The starting design is a 125-residue nanobody (VHH) modelled against a largely helical face of a carrier domain-containing protein from Streptomycetaceae. All structures and outcomes here are computed predictions, untested by experiment.

Target sequence, possibly one domain of the protein: MSSTVLPGRAEVVAMLAAFGQRAPESVPDSLGSLELTWLTAEFEQRYGIELDLSDEQFAAVRTVDDAVAVLGAAVLAALPERGTAPEPGGVARS

Starting design: EVQLVESGGGVVQPGGSLRLSCAASGFTISNKALYWYRQAAGIERELIAAILGSGRSSYVDSVKGRFTISRDNSENTMYLQMNSLRAEDTGLYYCARLTPSLSPPPPRIEDYMSWGQGTLVTVSS

A model of the two together, with the target as the first chain:
């Protein structure tokens, strides 16, 4: 299976609960820009990367499930892949 | 060690402006997410503004268009410019940061906020 473990819905809800200082069951499904910014920072810190989502990507995230999908995909795109990298050691930095 | 020190609070009339500062020591703020929270009497702390390492900022709706978060990496200081202040903005204002993540990821993130002491903003006529 995948060698990268991405946060699922339950973990994202837990992050939002901590951010809002409330119980997980009290976390609303809808997300504002501030919640998404908080989640982006959590994902960045967890994976040691910088996520540079576009305004369009940010605006497309409306729910917890949207955040799971969009941030997860962004992490996968930002992580260096070790398997069959384009060039060994010579890959240009971003 | 790691410290965050807020300043710039005070008493101001409705419609007035204040600029809060958050001076950091013990770590560098560049490329780090930083946050402003506020706490009114009898209410839980509320996140009101965030700035990512990339410079993207976000705000709670009640302050959007009135407050601006920014940072000066050379002074290791974050700011909150507050314009068009209202009585409802009265409270203690805190800056905060996430605990730095070192390798290897993913670490457990149990207790990852560091807070300052707060600076009081009072908006009254």

Residues are numbered sequentially along each chain, not by an antibody scheme. In the binder's CDR2, L52 lies against target T37, T40 and A41, S58 meets S33, L34 and T37, and R56 reaches L53, D55 and F58. Binder L98, T99, S101 and Y112, in CDR3, together cover target W38, A41, E42 and Q45, and Y35 of CDR1 also touches W38. From the framework, L47 rests on target F19 and L34, while R45 hydrogen-bonds through its backbone to target Q21.

Each trial mutates the reference, meaning the best design so far, which is initially the starting design.

## Trial 1

For R56→I/Y112→F, the model expects binding to fall sharply. Binder R56 forms a salt bridge with target D55, hydrogen-bonds to the L53 backbone and touches F58. Binder Y112 contacts target W38 and hydrogen-bonds to E42. The variant has no reliable placement. Both mutations remove polar groups used at the interface, but their effects cannot be separated here.

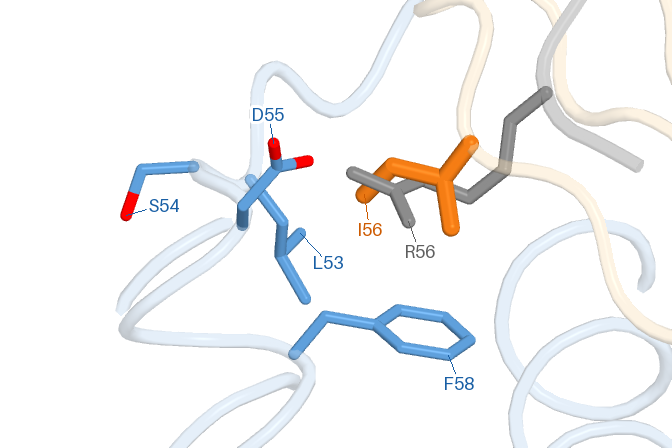
R56→I, with the old side chain in gray, the new in orange, and target L53, S54, D55 and F58 in blue. Dashes in these pictures mark polar contacts in a single prediction; some don't hold up in repeat predictions, and the text doesn't count them.

## Trial 2

Versus the reference, L98→F is predicted to bind worse. The CDR3 leucine fits against target W38, A41 and Q45, along one side of a helix. Phenylalanine is also hydrophobic, so its larger, rigid ring may be the difficulty, although the variant's placement is too uncertain to confirm this.

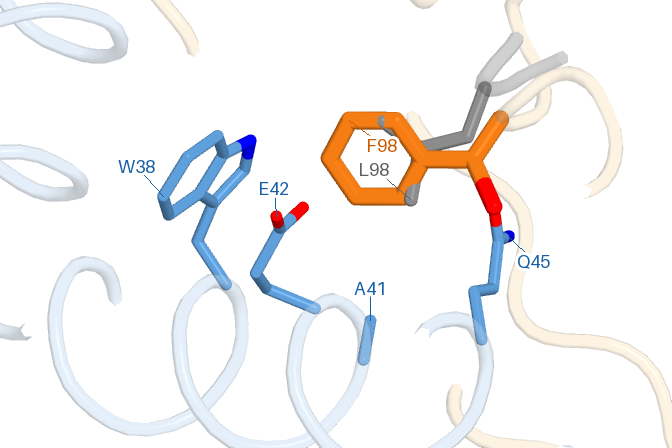
L98→F beside target W38, A41, E42 and Q45.

## Trial 3

Relative to the reference, S58→Q makes the nanobody a far poorer predicted binder. The CDR2 serine sits against target S33, L34 and T37, hydrogen-bonding to T37 and the S33 backbone. No dependable complex emerges with glutamine, which is polar but probably too long to reproduce these close bonds.

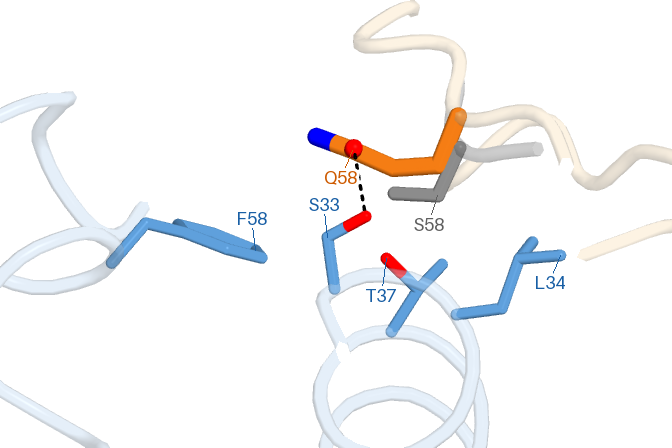
S58→Q with target S33, L34, T37 and F58.

## Trial 4

For S58→G, the computed call is much worse. Glycine cannot crowd the site, but it lacks the hydroxyl that engages target S33 and T37, and the binding mode is again unresolved. Small size alone therefore appears insufficient.

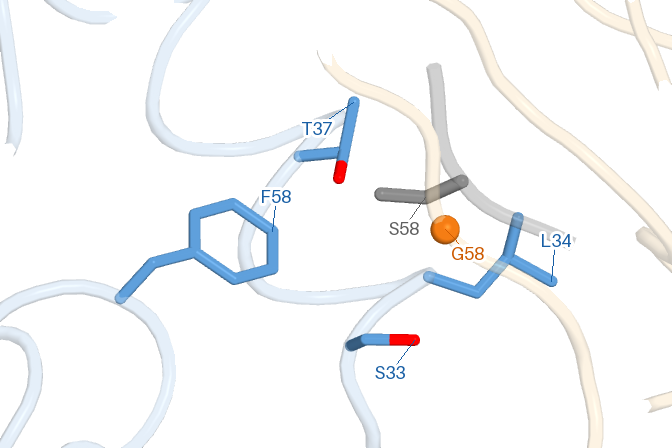
S58→G with target S33, L34, T37 and F58.

## Trial 5

With S58→R in place, the binder is expected to hold the target far more loosely. Arginine brings a long, charged side chain to the spot where serine nestles against target L34 and T37. The model finds no convincing fit, consistent with a site that needs both compactness and a hydroxyl.

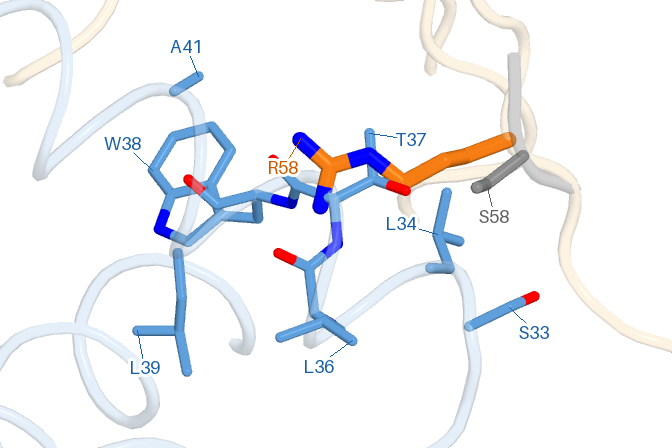
S58→R, laid onto the earlier design's pose, near target S33, L34, T37 and W38.

## Trial 6

For L52→R/I109→P, the model expects binding to drop steeply. Binder L52 covers target T37, T40 and A41, whereas I109 in CDR3 has no consistent contact. A charge against that methyl-rich patch is a plausible cause, but the variant cannot be placed with confidence and neither mutation is isolated.

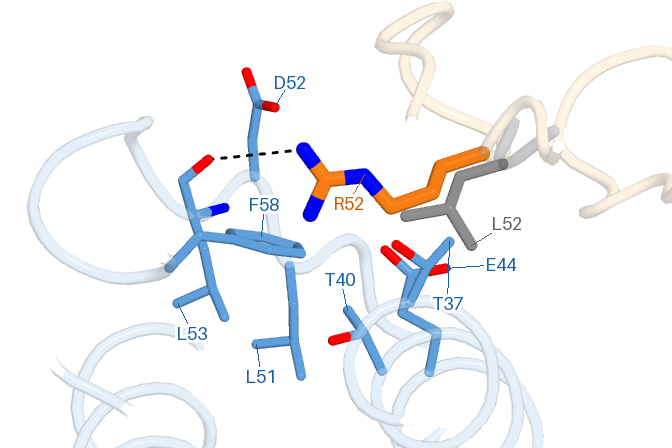
L52→R among target T37, T40, E44, L53 and F58.

## Trial 7

Versus the reference, N31→G/P107→E is predicted to bind better, and both mutations are carried forward. Position 31, in CDR1, has no persistent target contact before or after. In CDR3, P107 has none either, and E107 only grazes target A18. The unchanged binder I109, however, now meets target W38. Adding glycine and removing proline can both free the backbone, so the loops may settle differently, but neither mutation can be credited alone.

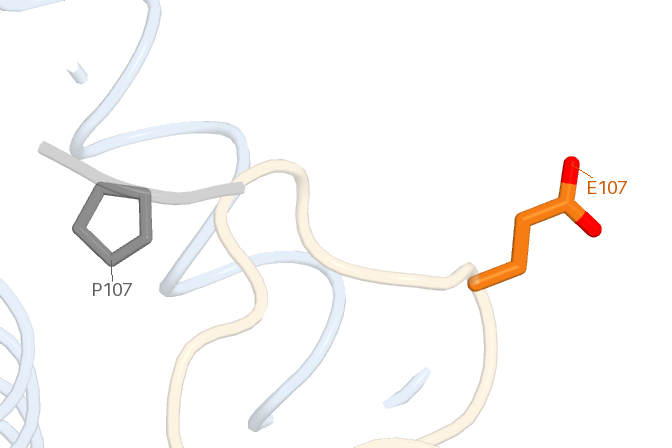
P107→E, with the old binder laid onto the new pose and no target residue close enough to draw.

## Trial 8

Relative to the reference, A50→M makes the nanobody a better predicted binder, and the variant becomes the reference. The CDR2 alanine scarcely reaches target L34 and T37, while methionine lies against both and extends to W38. Its flexible, nonpolar chain probably fills space left empty by alanine, outweighing the loss of packing between binder S58 and target S33.

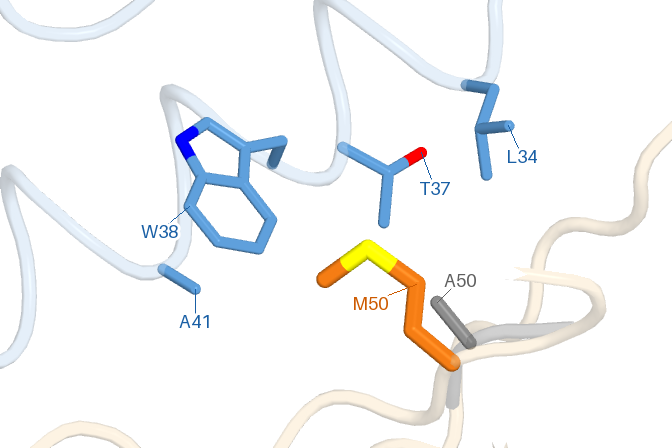
A50→M facing target L34, T37, W38 and A41.

## Trial 9

The computed call on M50→E/S58→Y is much worse. Binder M50 and S58 share target L34 and T37, with M50 also touching W38. No trustworthy arrangement is found for the variant. Glutamate would bring charge to a largely nonpolar patch and tyrosine would add bulk at a close contact, so either could be responsible.

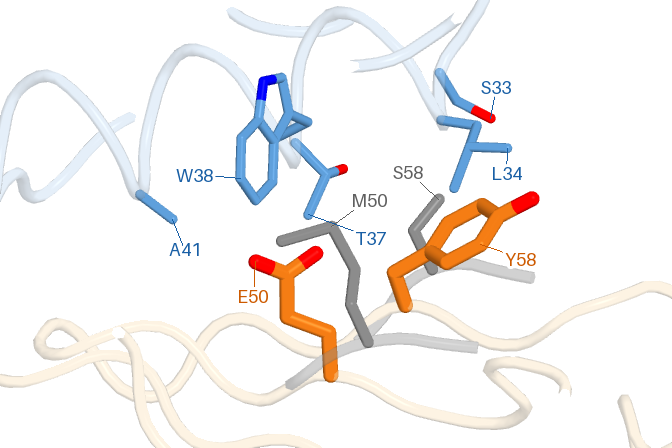
M50→E/S58→Y with target S33, L34, T37, W38 and A41.

## Trial 10

Once T99→N is introduced, the binder is expected to bind about as before, and the reference keeps threonine. Both residues hydrogen-bond to target Q45 through the CDR3 backbone, which likely explains why this exchange of side chains matters little.

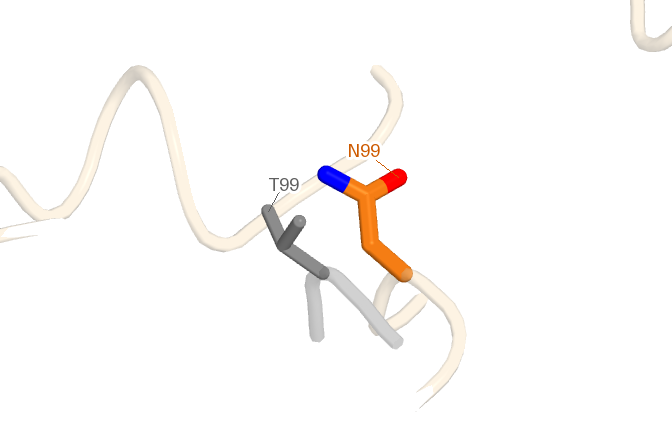
T99→N, with no target residue near enough to show.

## Trial 11

For R56→I/E107→P, the model expects binding to fall. Isoleucine keeps the contact with target F58, which binder L52 now also touches, but the salt bridge to D55 disappears. Binder position 107 makes no steady contact in either design. The lost charge pair is the most direct explanation, although restoring proline could also affect the loop.

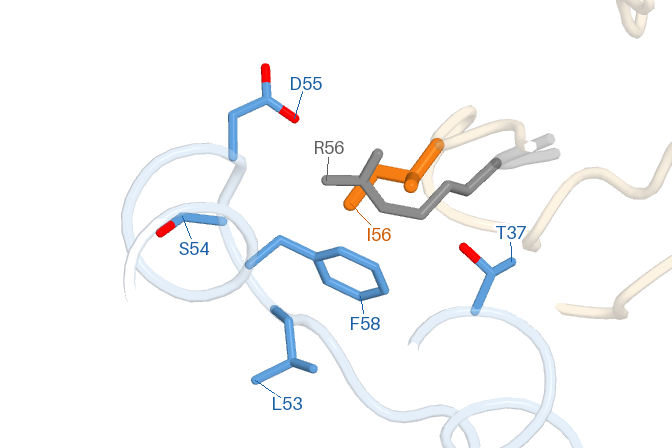
R56→I near target T37, L53, S54, D55 and F58.

## Trial 12

Versus the reference, M50→Q is predicted to bind worse. Glutamine still lies against target T37 and W38 and adds hydrogen bonds to the backbone at L34 and W38, but loses methionine's packing with L34. The side chains are similar in length, which suggests that the new bonds do not repay the cost of burying an amide.

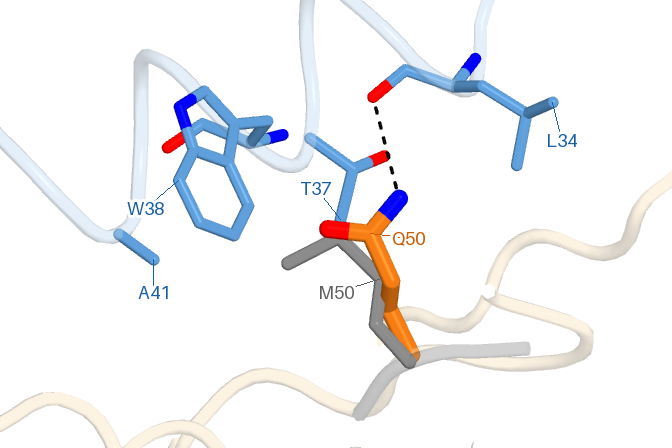
M50→Q facing target L34, T37, W38 and A41.

## Trial 13

Relative to the reference, M50→Y/S101→Y makes the nanobody a much poorer predicted binder. Binder M50 is seated against target L34, T37 and W38, while S101 in CDR3 by now only brushes Q45. The variant's contacts are uncertain. A rigid ring may not fit where methionine does, though the second tyrosine may also contribute.

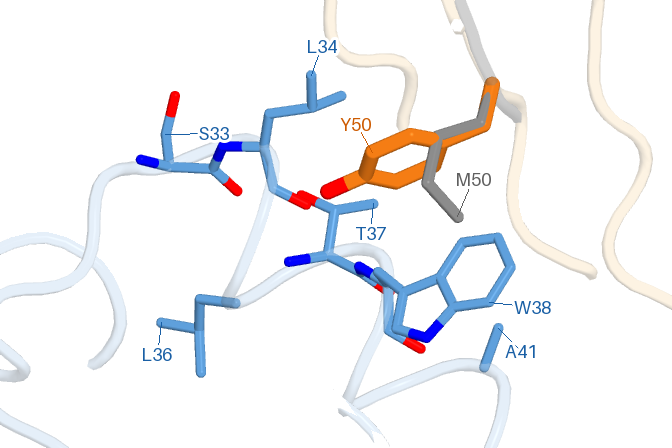
M50→Y, laid onto the earlier design's pose, near target L34, T37, W38 and A41.

## Trial 14

For Y112→V, the computed call is no appreciable difference, and tyrosine is retained. In the reference it touches target A18, W38 and E42 and hydrogen-bonds to E42, whereas valine makes no lasting contact. The contacts do not explain this tolerance, and they show that a well-connected residue need not be essential in the model.

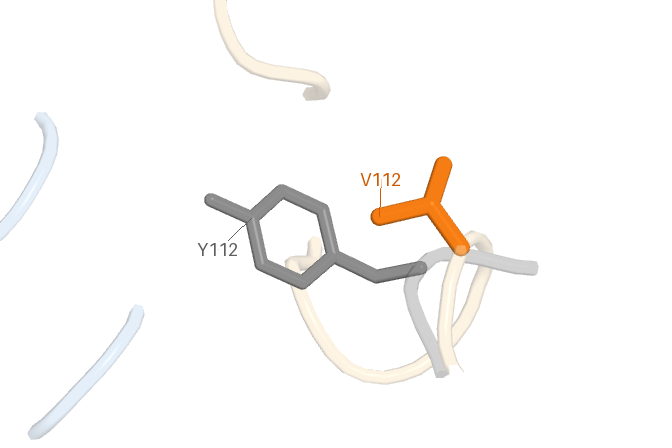
Y112→V, with the old binder laid onto the new pose and no target residue within drawing range.

## Trial 15

With I29→V/M50→A in place, the binder is expected to hold the target more loosely. Position 29, in CDR1, has no stable contact as either residue. Alanine at 50 gives up target W38 and only skims L34 and T37. This mirrors trial 8, making the loss of methionine the likelier cause.

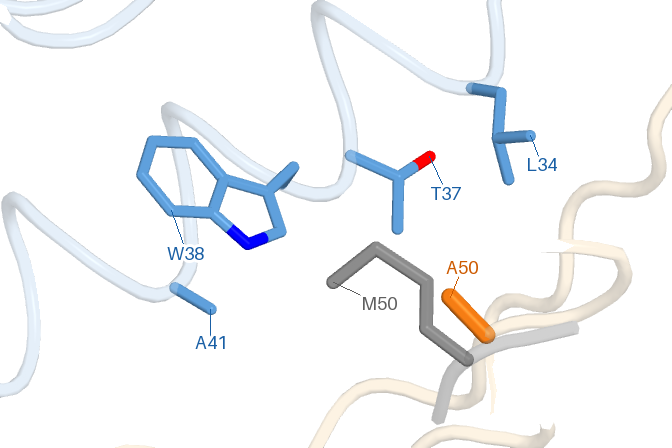
M50→A facing target L34, T37, W38 and A41.

## Trial 16

For R56→E, the model expects binding to fall sharply. Arginine pairs with target D55 and leans on F58, so glutamate would replace attraction with two neighbouring negative charges. No well-defined complex results, but this single mutation supports a role for positive charge at binder position 56.

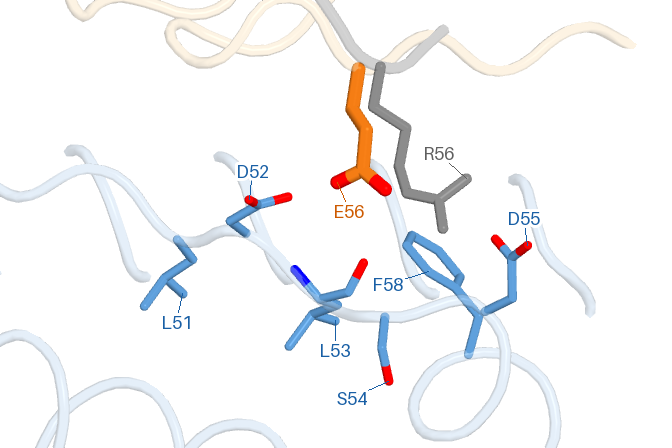
R56→E near target D52, L53, D55 and F58.

## Trial 17

Versus the reference, L98→H/I109→P is predicted to bind better, and both mutations are kept. Binder L98 touches target A41, E42 and Q45. Histidine keeps Q45 and exchanges the other packing for a hydrogen bond to E42, a suitable partner for its ring NH. Binder I109 has only glancing contacts with target A18, Q21 and W38, whereas proline settles on A18 and may stiffen CDR3. Neither mutation is isolated, but the tolerance of proline here points to L52→R as the likelier problem in trial 6.

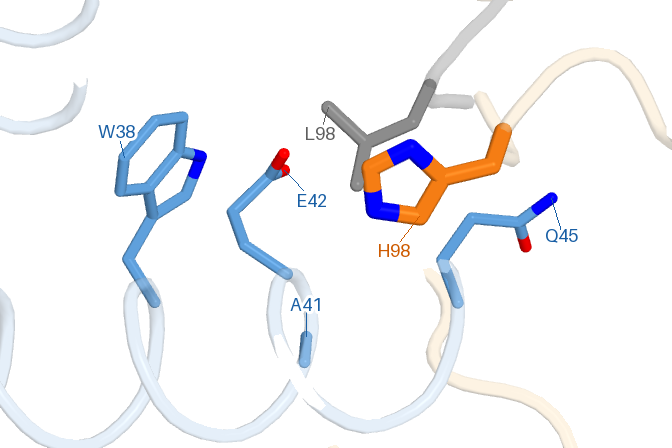
L98→H beside target W38, A41, E42 and Q45.

## The resulting interface

The best design overall carries N31→G/A50→M/L98→H/P107→E/I109→P. It is predicted to bind far better than the starting design, with moderate confidence in the modelled interface.

Final design: EVQLVESGGGVVQPGGSLRLSCAASGFTISGKALYWYRQAAGIERELIAMILGSGRSSYVDSVKGRFTISRDNSENTMYLQMNSLRAEDTGLYYCARHTPSLSPPPERPEDYMSWGQGTLVTVSS

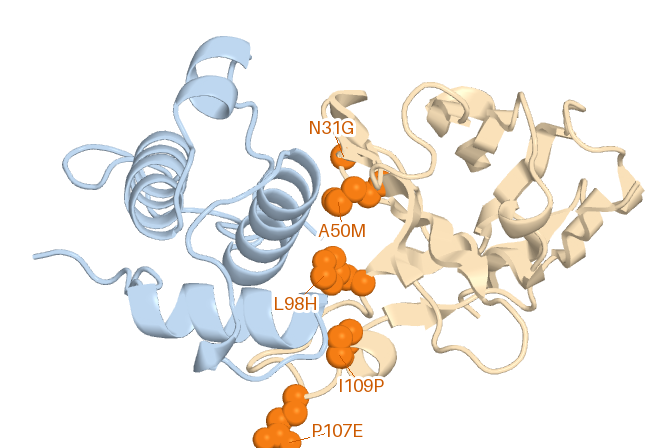
The whole final complex, with the target in pale blue, the binder in pale orange and side chains that differ from the start as orange spheres.

The predictions favor a binder whose CDR2 covers target L34, T37, W38, T40 and A41 with nonpolar side chains: a flexible methionine at 50 and, on less direct evidence, leucine at 52. Framework L47 extends this surface to target F19. Two polar anchors accompany it, a small serine at 58 bonding to target S33 and T37, and an arginine at 56 pairing with target D55. The backbone of binder S54 adds a hydrogen bond to target E50. In CDR3, the favored combination is a hydrogen-bonding histidine at 98 facing target E42, with proline at 109 against target A18, while binder positions 99 and 112 tolerate the single mutations tried.

The predictions argue against negative charge at binder position 56, enlarging or removing the side chain at 58, a small or polar residue at 50, and phenylalanine at 98. Charge at 50 or 52 and an aromatic ring at 50 also look unfavorable, although that evidence comes only from paired mutations.